# An antibody Fv against a DUF2442 protein

A loop tryptophan near the N terminus was the most distinctive residue of this site on the target, a DUF2442 domain-containing protein from Pseudomonadota. No experiments stood behind the structures or binding outcomes described here; all were predictions.

Target sequence: MPPWKALELDWEVVEARVLAHGVFKVKFADGLEGVVRFAPSAYRGVFAKLRDPAEFNKLYVNDYFVTWPGELDLAPDAMHHFIKESGEWLLQ

Starting Fv: VH: DVKLQESGGGSVKLGGSLKLSCVVSGFTFSNSLMSWVRQTPEKRLELVAVIDHDGGTTYYPDNVKGRFTISRDNAENTLYLQMSSLKSEDTALYYCARSKSPIRPIDYWGQGTSVTVSS VL: DIQLTQSPASLAVSLGQRATISCRASQSVNSYHIDYLHWYQHKPGQPPKLLIKYARKLESGVPARFSGSGSGTDFTLNIHPVEEEDTATYYCQHHDNYHYTFGGGTKLEIK

Structure prediction before any mutation:
Amino acid sequence: MPPWKALELDWEVVEARVLAHGVFKVKFADGLEGVVRFAPSAYRGVFAKLRDPAEFNKLYVNDYFVTWPGELDLAPDAMHHFIKESGEWLLQ
Amino acid sequence: DVKLQESGGGSVKLGGSLKLSCVVSGFTFSNSLMSWVRQTPEKRLELVAVIDHDGGTTYYPDNVKGRFTISRDNAENTLYLQMSSLKSEDTALYYCARSKSPIRPIDYWGQGTSVTVSS
Amino acid sequence: DIQLTQSPASLAVSLGQRATISCRASQSVNSYHIDYLHWYQHKPGQPPKLLIKYARKLESGVPARFSGSGSGTDFTLNIHPVEEEDTATYYCQHHDNYHYTFGGGTKLEIK
Repeated sequence: MPPWKALELDWEVVEARVLAHGVFKVKFADGLEGVVRFAPSAYRGVFAKLRDPAEFNKLYVNDYFVTWPGELDLAPDAMHHFIKESGEWLLQ
Repeated sequence: DVKLQESGGGSVKLGGSLKLSCVVSGFTFSNSLMSWVRQTPEKRLELVAVIDHDGGTTYYPDNVKGRFTISRDNAENTLYLQMSSLKSEDTALYYCARSKSPIRPIDYWGQGTSVTVSS
Repeated sequence: DIQLTQSPASLAVSLGQRATISCRASQSVNSYHIDYLHWYQHKPGQPPKLLIKYARKLESGVPARFSGSGSGTDFTLNIHPVEEEDTATYYCQHHDNYHYTFGGGTKLEIK
């Protein structure tokens, strides 16, 4: 474990993996795991291009955030909160 | 390499107008949150304006609201600040600043452009 | 609006010793277990530089002698050991999406 890992914030994303178009699994620094789903309404603004499954599949972890190319960040605060409560987050 | 370059500062009379520009490179400007932050002669840092990635949301503190307009041209990778009805308290070094998103800190600042408002 | 109060306004610290800078928020800066409180170093003639993000996480490229602690309303920046190059003004900063608030700054001198 990197020396700073014990000091990492619990909401930091350490792994993310696409399960299907609009659905990915995420693991946080505190060991919490869960699923994020894009509702149809979520494909707006900077996220509109993710309606294309090929673009959605480019998801990666950058600086402990879920990110798509073009620095499209997904906020971990609400994600961690809702996954902790119910195992999943429906992004609307 | 990330670069933010402000320009357009200078001396201006009370009640005057000035337009600042900030040309950026090294990151995807059209996906970034941009702001203007100024340093007063007393060395305080103050937010001046914020604009989201597409210009759809802006924010101004009360002391500049109605006098200053932040805008952006994503095709030209340029951030703007239109200042009008300038007051002596607007004298400051104006920084262009970038955040990756509304939940991330400012991670890049320009060198600043100086604005002096005189009677 | 959240107000950030830094203390002390200035301090002088001997080379090699510890500098401790406090930032107090008028209300909690926490949202969903994330403290939206950051620390910047500002040297004259240079742009501000991000040191610590989210109260405790060291920014990449910043020396490990900088550290942050605290949560909710009370936050601390520590510099140990202090080096000559650390002469600067340090600012805490909070944001709530588009609302940015800065502390008044703390000037550090090496004596």

Binder residues are marked VH or VL and numbered sequentially along each chain, not by an antibody scheme. Each step made one substitution in the running best.

## The VL CDR-L1 loop

Step 1 made VL Y36L in the starting design, which had no reliable pose from which to read the tyrosine's contacts. The variant ranked lower and was dropped. It could not be placed reliably either, leaving the loss unexplained.

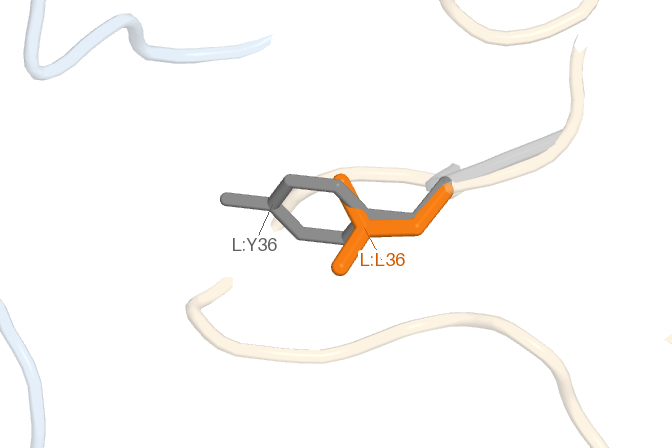
VL Y36L, with the old side chain gray and the new one orange; target residues, blue in close-ups, are too distant to appear here. Dashes in these pictures mark polar contacts in a single prediction; the text counts only contacts that most of the models share.

Step 2 tried VL S31T, again with no dependable contacts for the old residue. Computed binding went up, and the substitution was kept. The threonine only grazed target D77. Its added methyl group may have steadied the loop, but so faint a contact explained little.

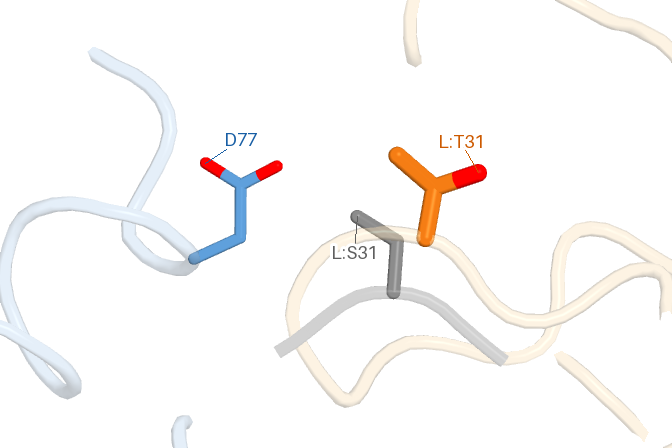
VL S31T beside target D77.

## The VH loops around target G70

VH N31 hydrogen-bonded to the backbone of target G70 and rested against target L72. Step 3, VH N31L, left predicted binding essentially unchanged and was not carried forward. Leucine lay against target G70 without the hydrogen bond, while VL R56 gained contact with target L9. The gains and losses may have cancelled.

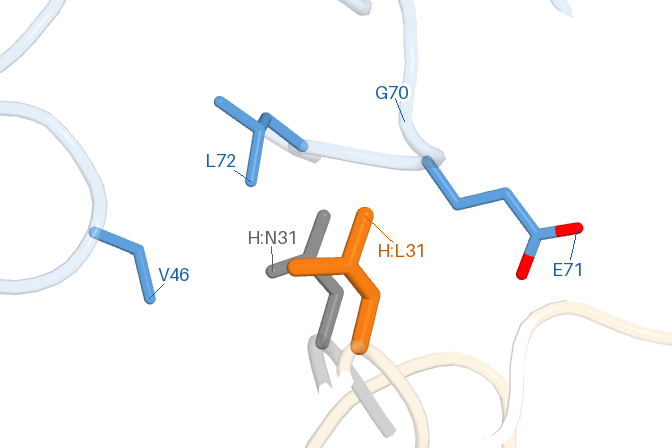
VH N31L with target V46, G70, E71 and L72.

In step 4, VH H53K replaced a histidine that leaned on target V46. The predicted effect was positive, and lysine joined the running best. It hydrogen-bonded to the backbone of target G70, and VH S101 and I103 engaged target D73. Meanwhile, VH N31 lost its contacts with target G70 and L72, and VH R98 its salt bridge to target E71. Lysine's reach and the closer fit of CDR-H3 probably outweighed those losses.

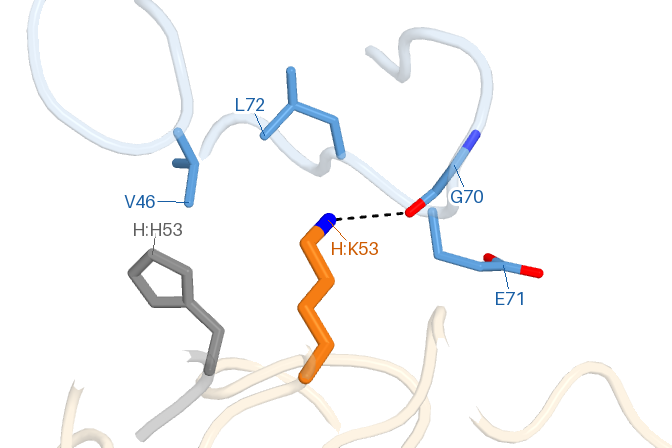
VH H53K near target V46, G70, E71 and L72.

## CDR-L2 and the target's N-terminal loop

VL K57 formed a salt bridge with target E12, hydrogen-bonded to the backbone of target L7, and lay against target L7, E12 and Y64. Step 5, VL K57F, was expected to reduce affinity sharply and was rejected. No reliable pose remained, plausibly because phenylalanine offered neither a charge nor a side-chain hydrogen-bond donor.

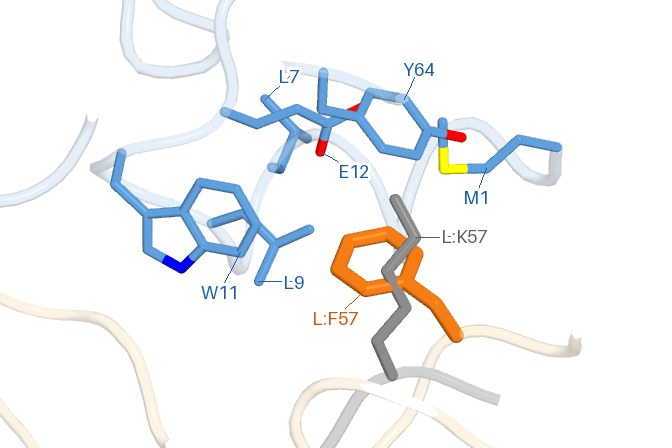
VL K57F among target L7, L9, W11, E12 and Y64.

## The VH loops along the acidic strands

Step 6 made VH S101D, where serine had nestled against target D73 and hydrogen-bonded to it. Computed binding went down steeply, so serine stayed. The complex became uncertain, and repulsion between neighbouring carboxylates was the likely cause.

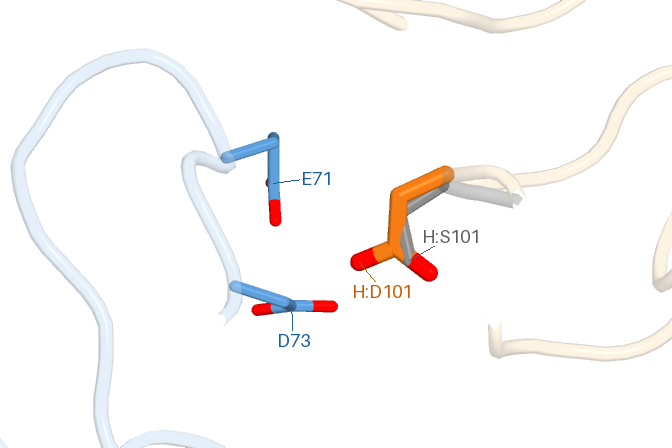
VH S101D with target E71 and D73.

Step 7, VH R104G, removed an arginine that formed salt bridges with target D63 and D73, hydrogen-bonded to the backbone of target N62, and pressed against target F65 and D73. The variant ranked far lower and was discarded. It had no dependable placement, suggesting that the arginine anchored CDR-H3 on this acidic patch.

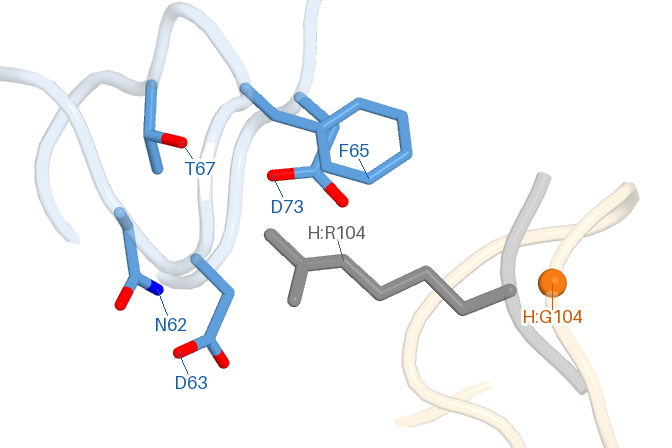
VH R104G with target N62, D63, F65, T67 and D73.

In step 8, VH K53N shortened the residue that hydrogen-bonded to the backbone of target G70. The predicted effect was strongly negative, and lysine was retained. Asparagine found no lasting contact, and VH S101 lost its packing against target D73. Although also a donor, asparagine was probably too short to span the gap.

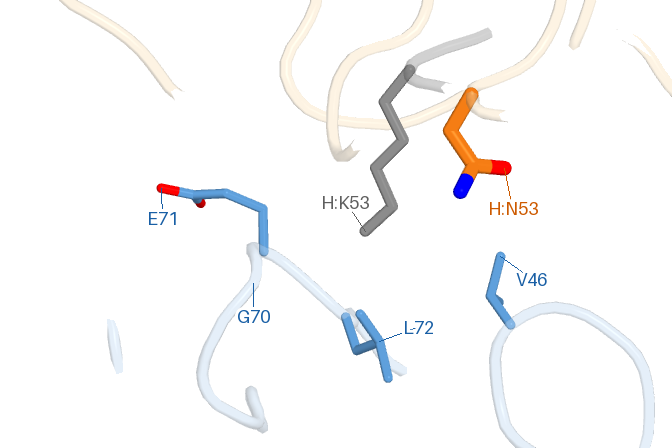
VH K53N near target V46, G70, E71 and L72.

Step 9 tried VH R104V at the arginine that engaged target N62, D63, F65 and D73. This design was expected to be a much weaker binder and was set aside. As with glycine, the pose was uncertain. A small hydrophobic side chain apparently could not replace arginine's reach, charge and hydrogen bonds.

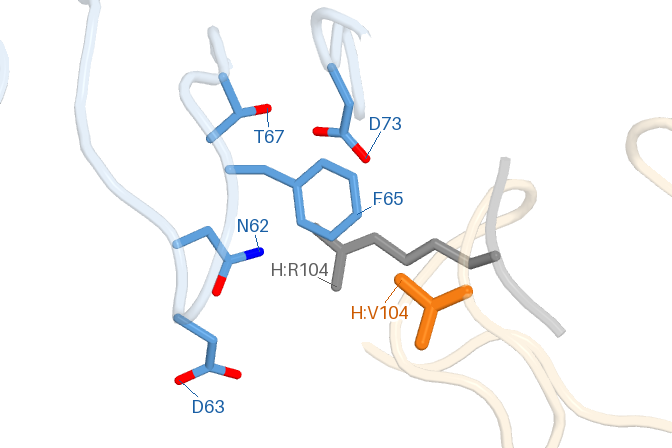
VH R104V beside target N62, D63, F65, T67 and D73.

## CDR-L1 between target W11 and the helix

VL I34 sat against target W11, P76 and D77 before step 10 introduced VL I34M. The substitution was expected to enhance affinity and entered the running best. Methionine kept those neighbours and also reached target F65. Its longer, unbranched side chain probably fitted this largely hydrophobic patch more fully.

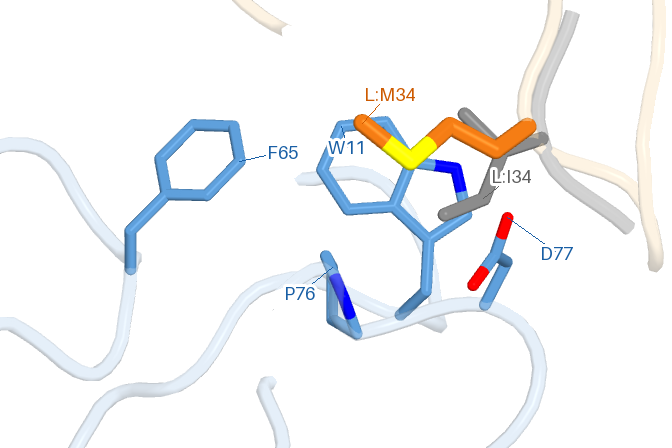
VL I34M among target W11, F65, P76 and D77.

Step 11, VL Y32K, replaced a ring lying along target helix residues D77, A78, H81 and F82. Computed binding went down markedly, and tyrosine stayed. Lysine kept the other helix contacts but missed target F82. VL T31 also left target D77 and VL R56 left target L9, although VL K53 gained a salt bridge to target D63. The helix seemed to favor a broad aromatic face.

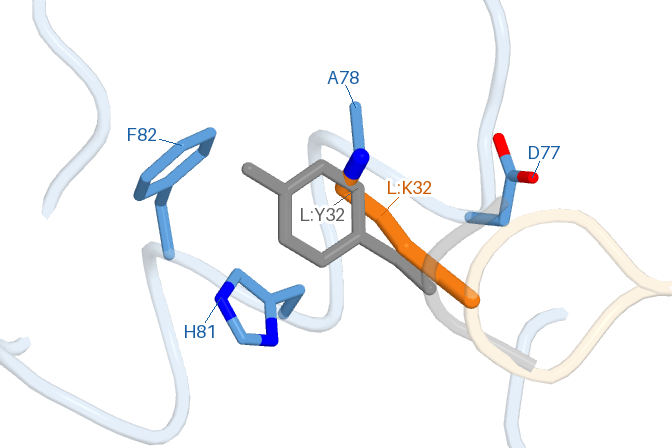
VL Y32K with target D77, A78, H81 and F82.

## CDR-H2 and the target backbone

Step 12 made VH K53S at the lysine that donated a hydrogen bond to the backbone of target G70. The variant ranked lower and was not kept. Serine made no consistent target contact, again suggesting that length mattered. The contacts did not clearly explain why it cost less than asparagine.

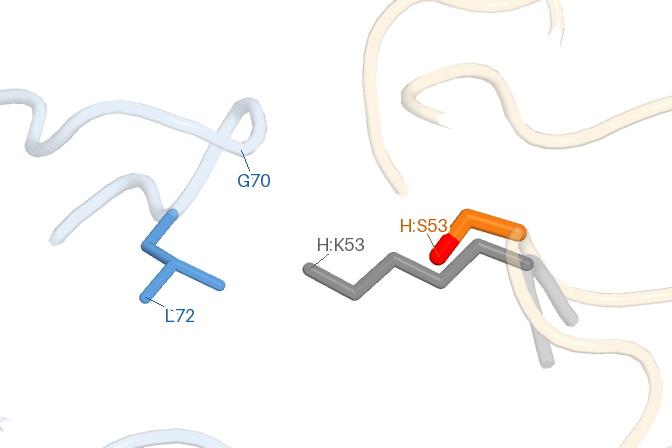
VH K53S near target G70 and L72.

## The CDR-L1 aromatic residues

In step 13, VL Y32R replaced the tyrosine resting on target D77, A78, H81 and F82. A large negative effect was predicted, leaving the running best unchanged. Like lysine, arginine lost target F82, while VL K53 paired with target D63. Packing of VH S101 on target D73 and VL T31 on target D77 also disappeared. A flexible cation appeared to be a poor stand-in for the ring, even beside an aspartate.

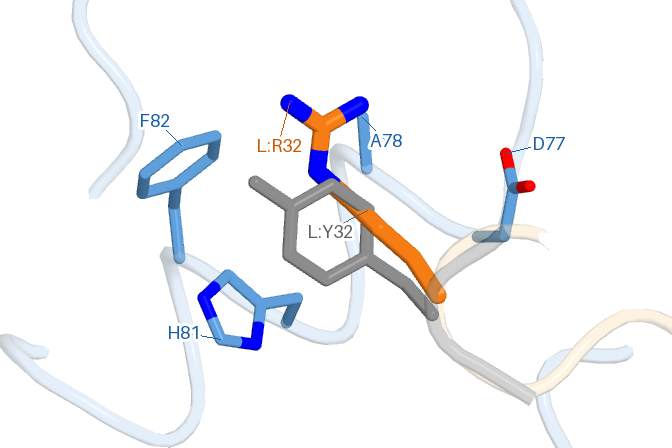
VL Y32R beside target D77, A78, H81 and F82.

VL H33 only brushed target W11. Step 14, VL H33F, was expected to give a weaker binder and was dropped. Phenylalanine made equally marginal contact. VL K53 gained its salt bridge to target D63, but VH S101 lost packing on target D73, as did VL R56 on target L9. Histidine's polarity may have suited this spot, though the local contacts did not settle the cause.

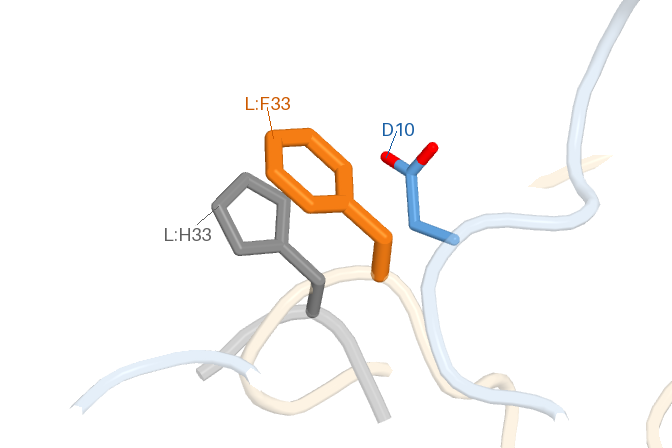
VL H33F near target D10.

## CDR-H3 across the strands

Step 15 made VH K100F, removing a lysine that formed a salt bridge with target D63. Computed binding went up, and phenylalanine was carried forward. The ring spread over target N62, T67, E71 and D73. Target E71 gained a hydrogen bond from VH S32 and a salt bridge with VH R98, while VL K53 took over target D63. The old charge was probably dispensable because another lysine could supply it, freeing this position for broader packing.

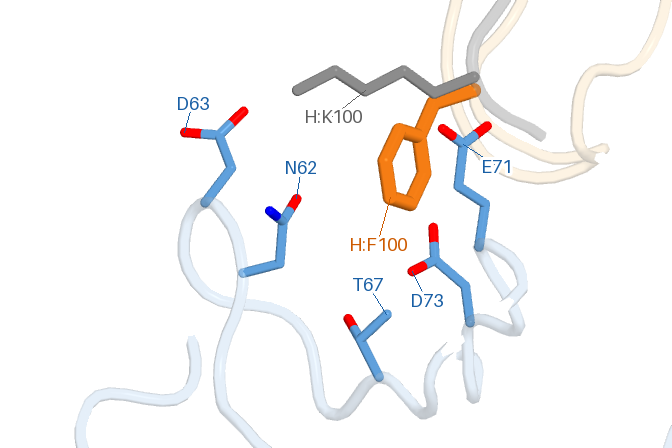
VH K100F with target N62, D63, T67, E71 and D73.

## The patch around target W11 and F65

Step 16, VL M34G, removed the side chain lodged among target W11, F65, P76 and D77. The design ranked lower, so methionine stayed. Glycine's backbone hydrogen-bonded to target D77, and VL T31 traded packing for a hydrogen bond to the same residue. VH R104 gained a hydrogen bond to target T67, and VL H33 met target H81. These additions apparently did not repay the lost hydrophobic packing.

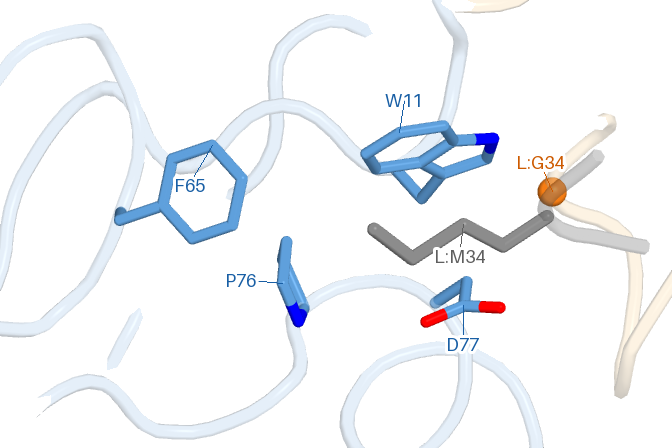
VL M34G among target W11, F65, P76 and D77.

## The whole interface

The overall best design came from step 15 and combined VL S31T, VL I34M, VH H53K and VH K100F. It ranked far higher than the start and had a confidently predicted interface.

Final Fv: VH: DVKLQESGGGSVKLGGSLKLSCVVSGFTFSNSLMSWVRQTPEKRLELVAVIDKDGGTTYYPDNVKGRFTISRDNAENTLYLQMSSLKSEDTALYYCARSFSPIRPIDYWGQGTSVTVSS VL: DIQLTQSPASLAVSLGQRATISCRASQSVNTYHMDYLHWYQHKPGQPPKLLIKYARKLESGVPARFSGSGSGTDFTLNIHPVEEEDTATYYCQHHDNYHYTFGGGTKLEIK

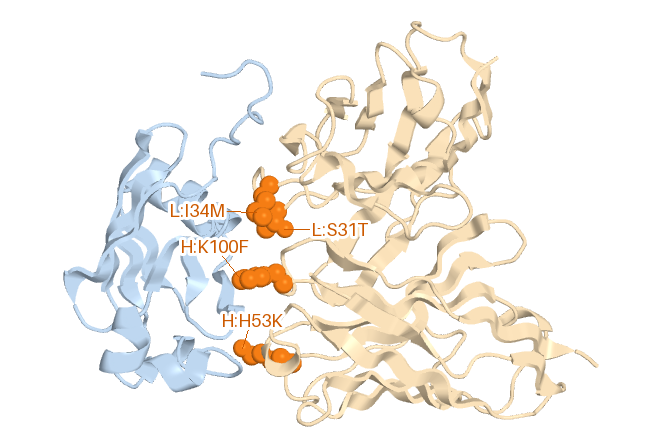
The final complex, with the target pale blue, the binder pale orange and side chains that differ from the start as orange spheres.

On the target's acidic strands and adjoining loops, the predictions favored arginine at VH 104 for target D63 and D73, a small neutral donor at VH 101, and an aromatic ring at VH 100. They preferred lysine at VH 53 to reach the backbone of target G70, and at VL 57 to pair with target E12.

In CDR-L1, they favored tyrosine at VL 32 along the target helix and a long, flexible hydrophobe at VL 34 against target W11 and F65. Threonine was preferred at VL 31, as were VL H33 and Y36, which hydrogen-bonded to target D10 and D77 respectively in the final model.

The predictions argued against an acid facing target D73, short side chains at VH 53, VH 104 or VL 34, a cation at VL 32, and purely hydrophobic replacements at VL 33, 36 or 57.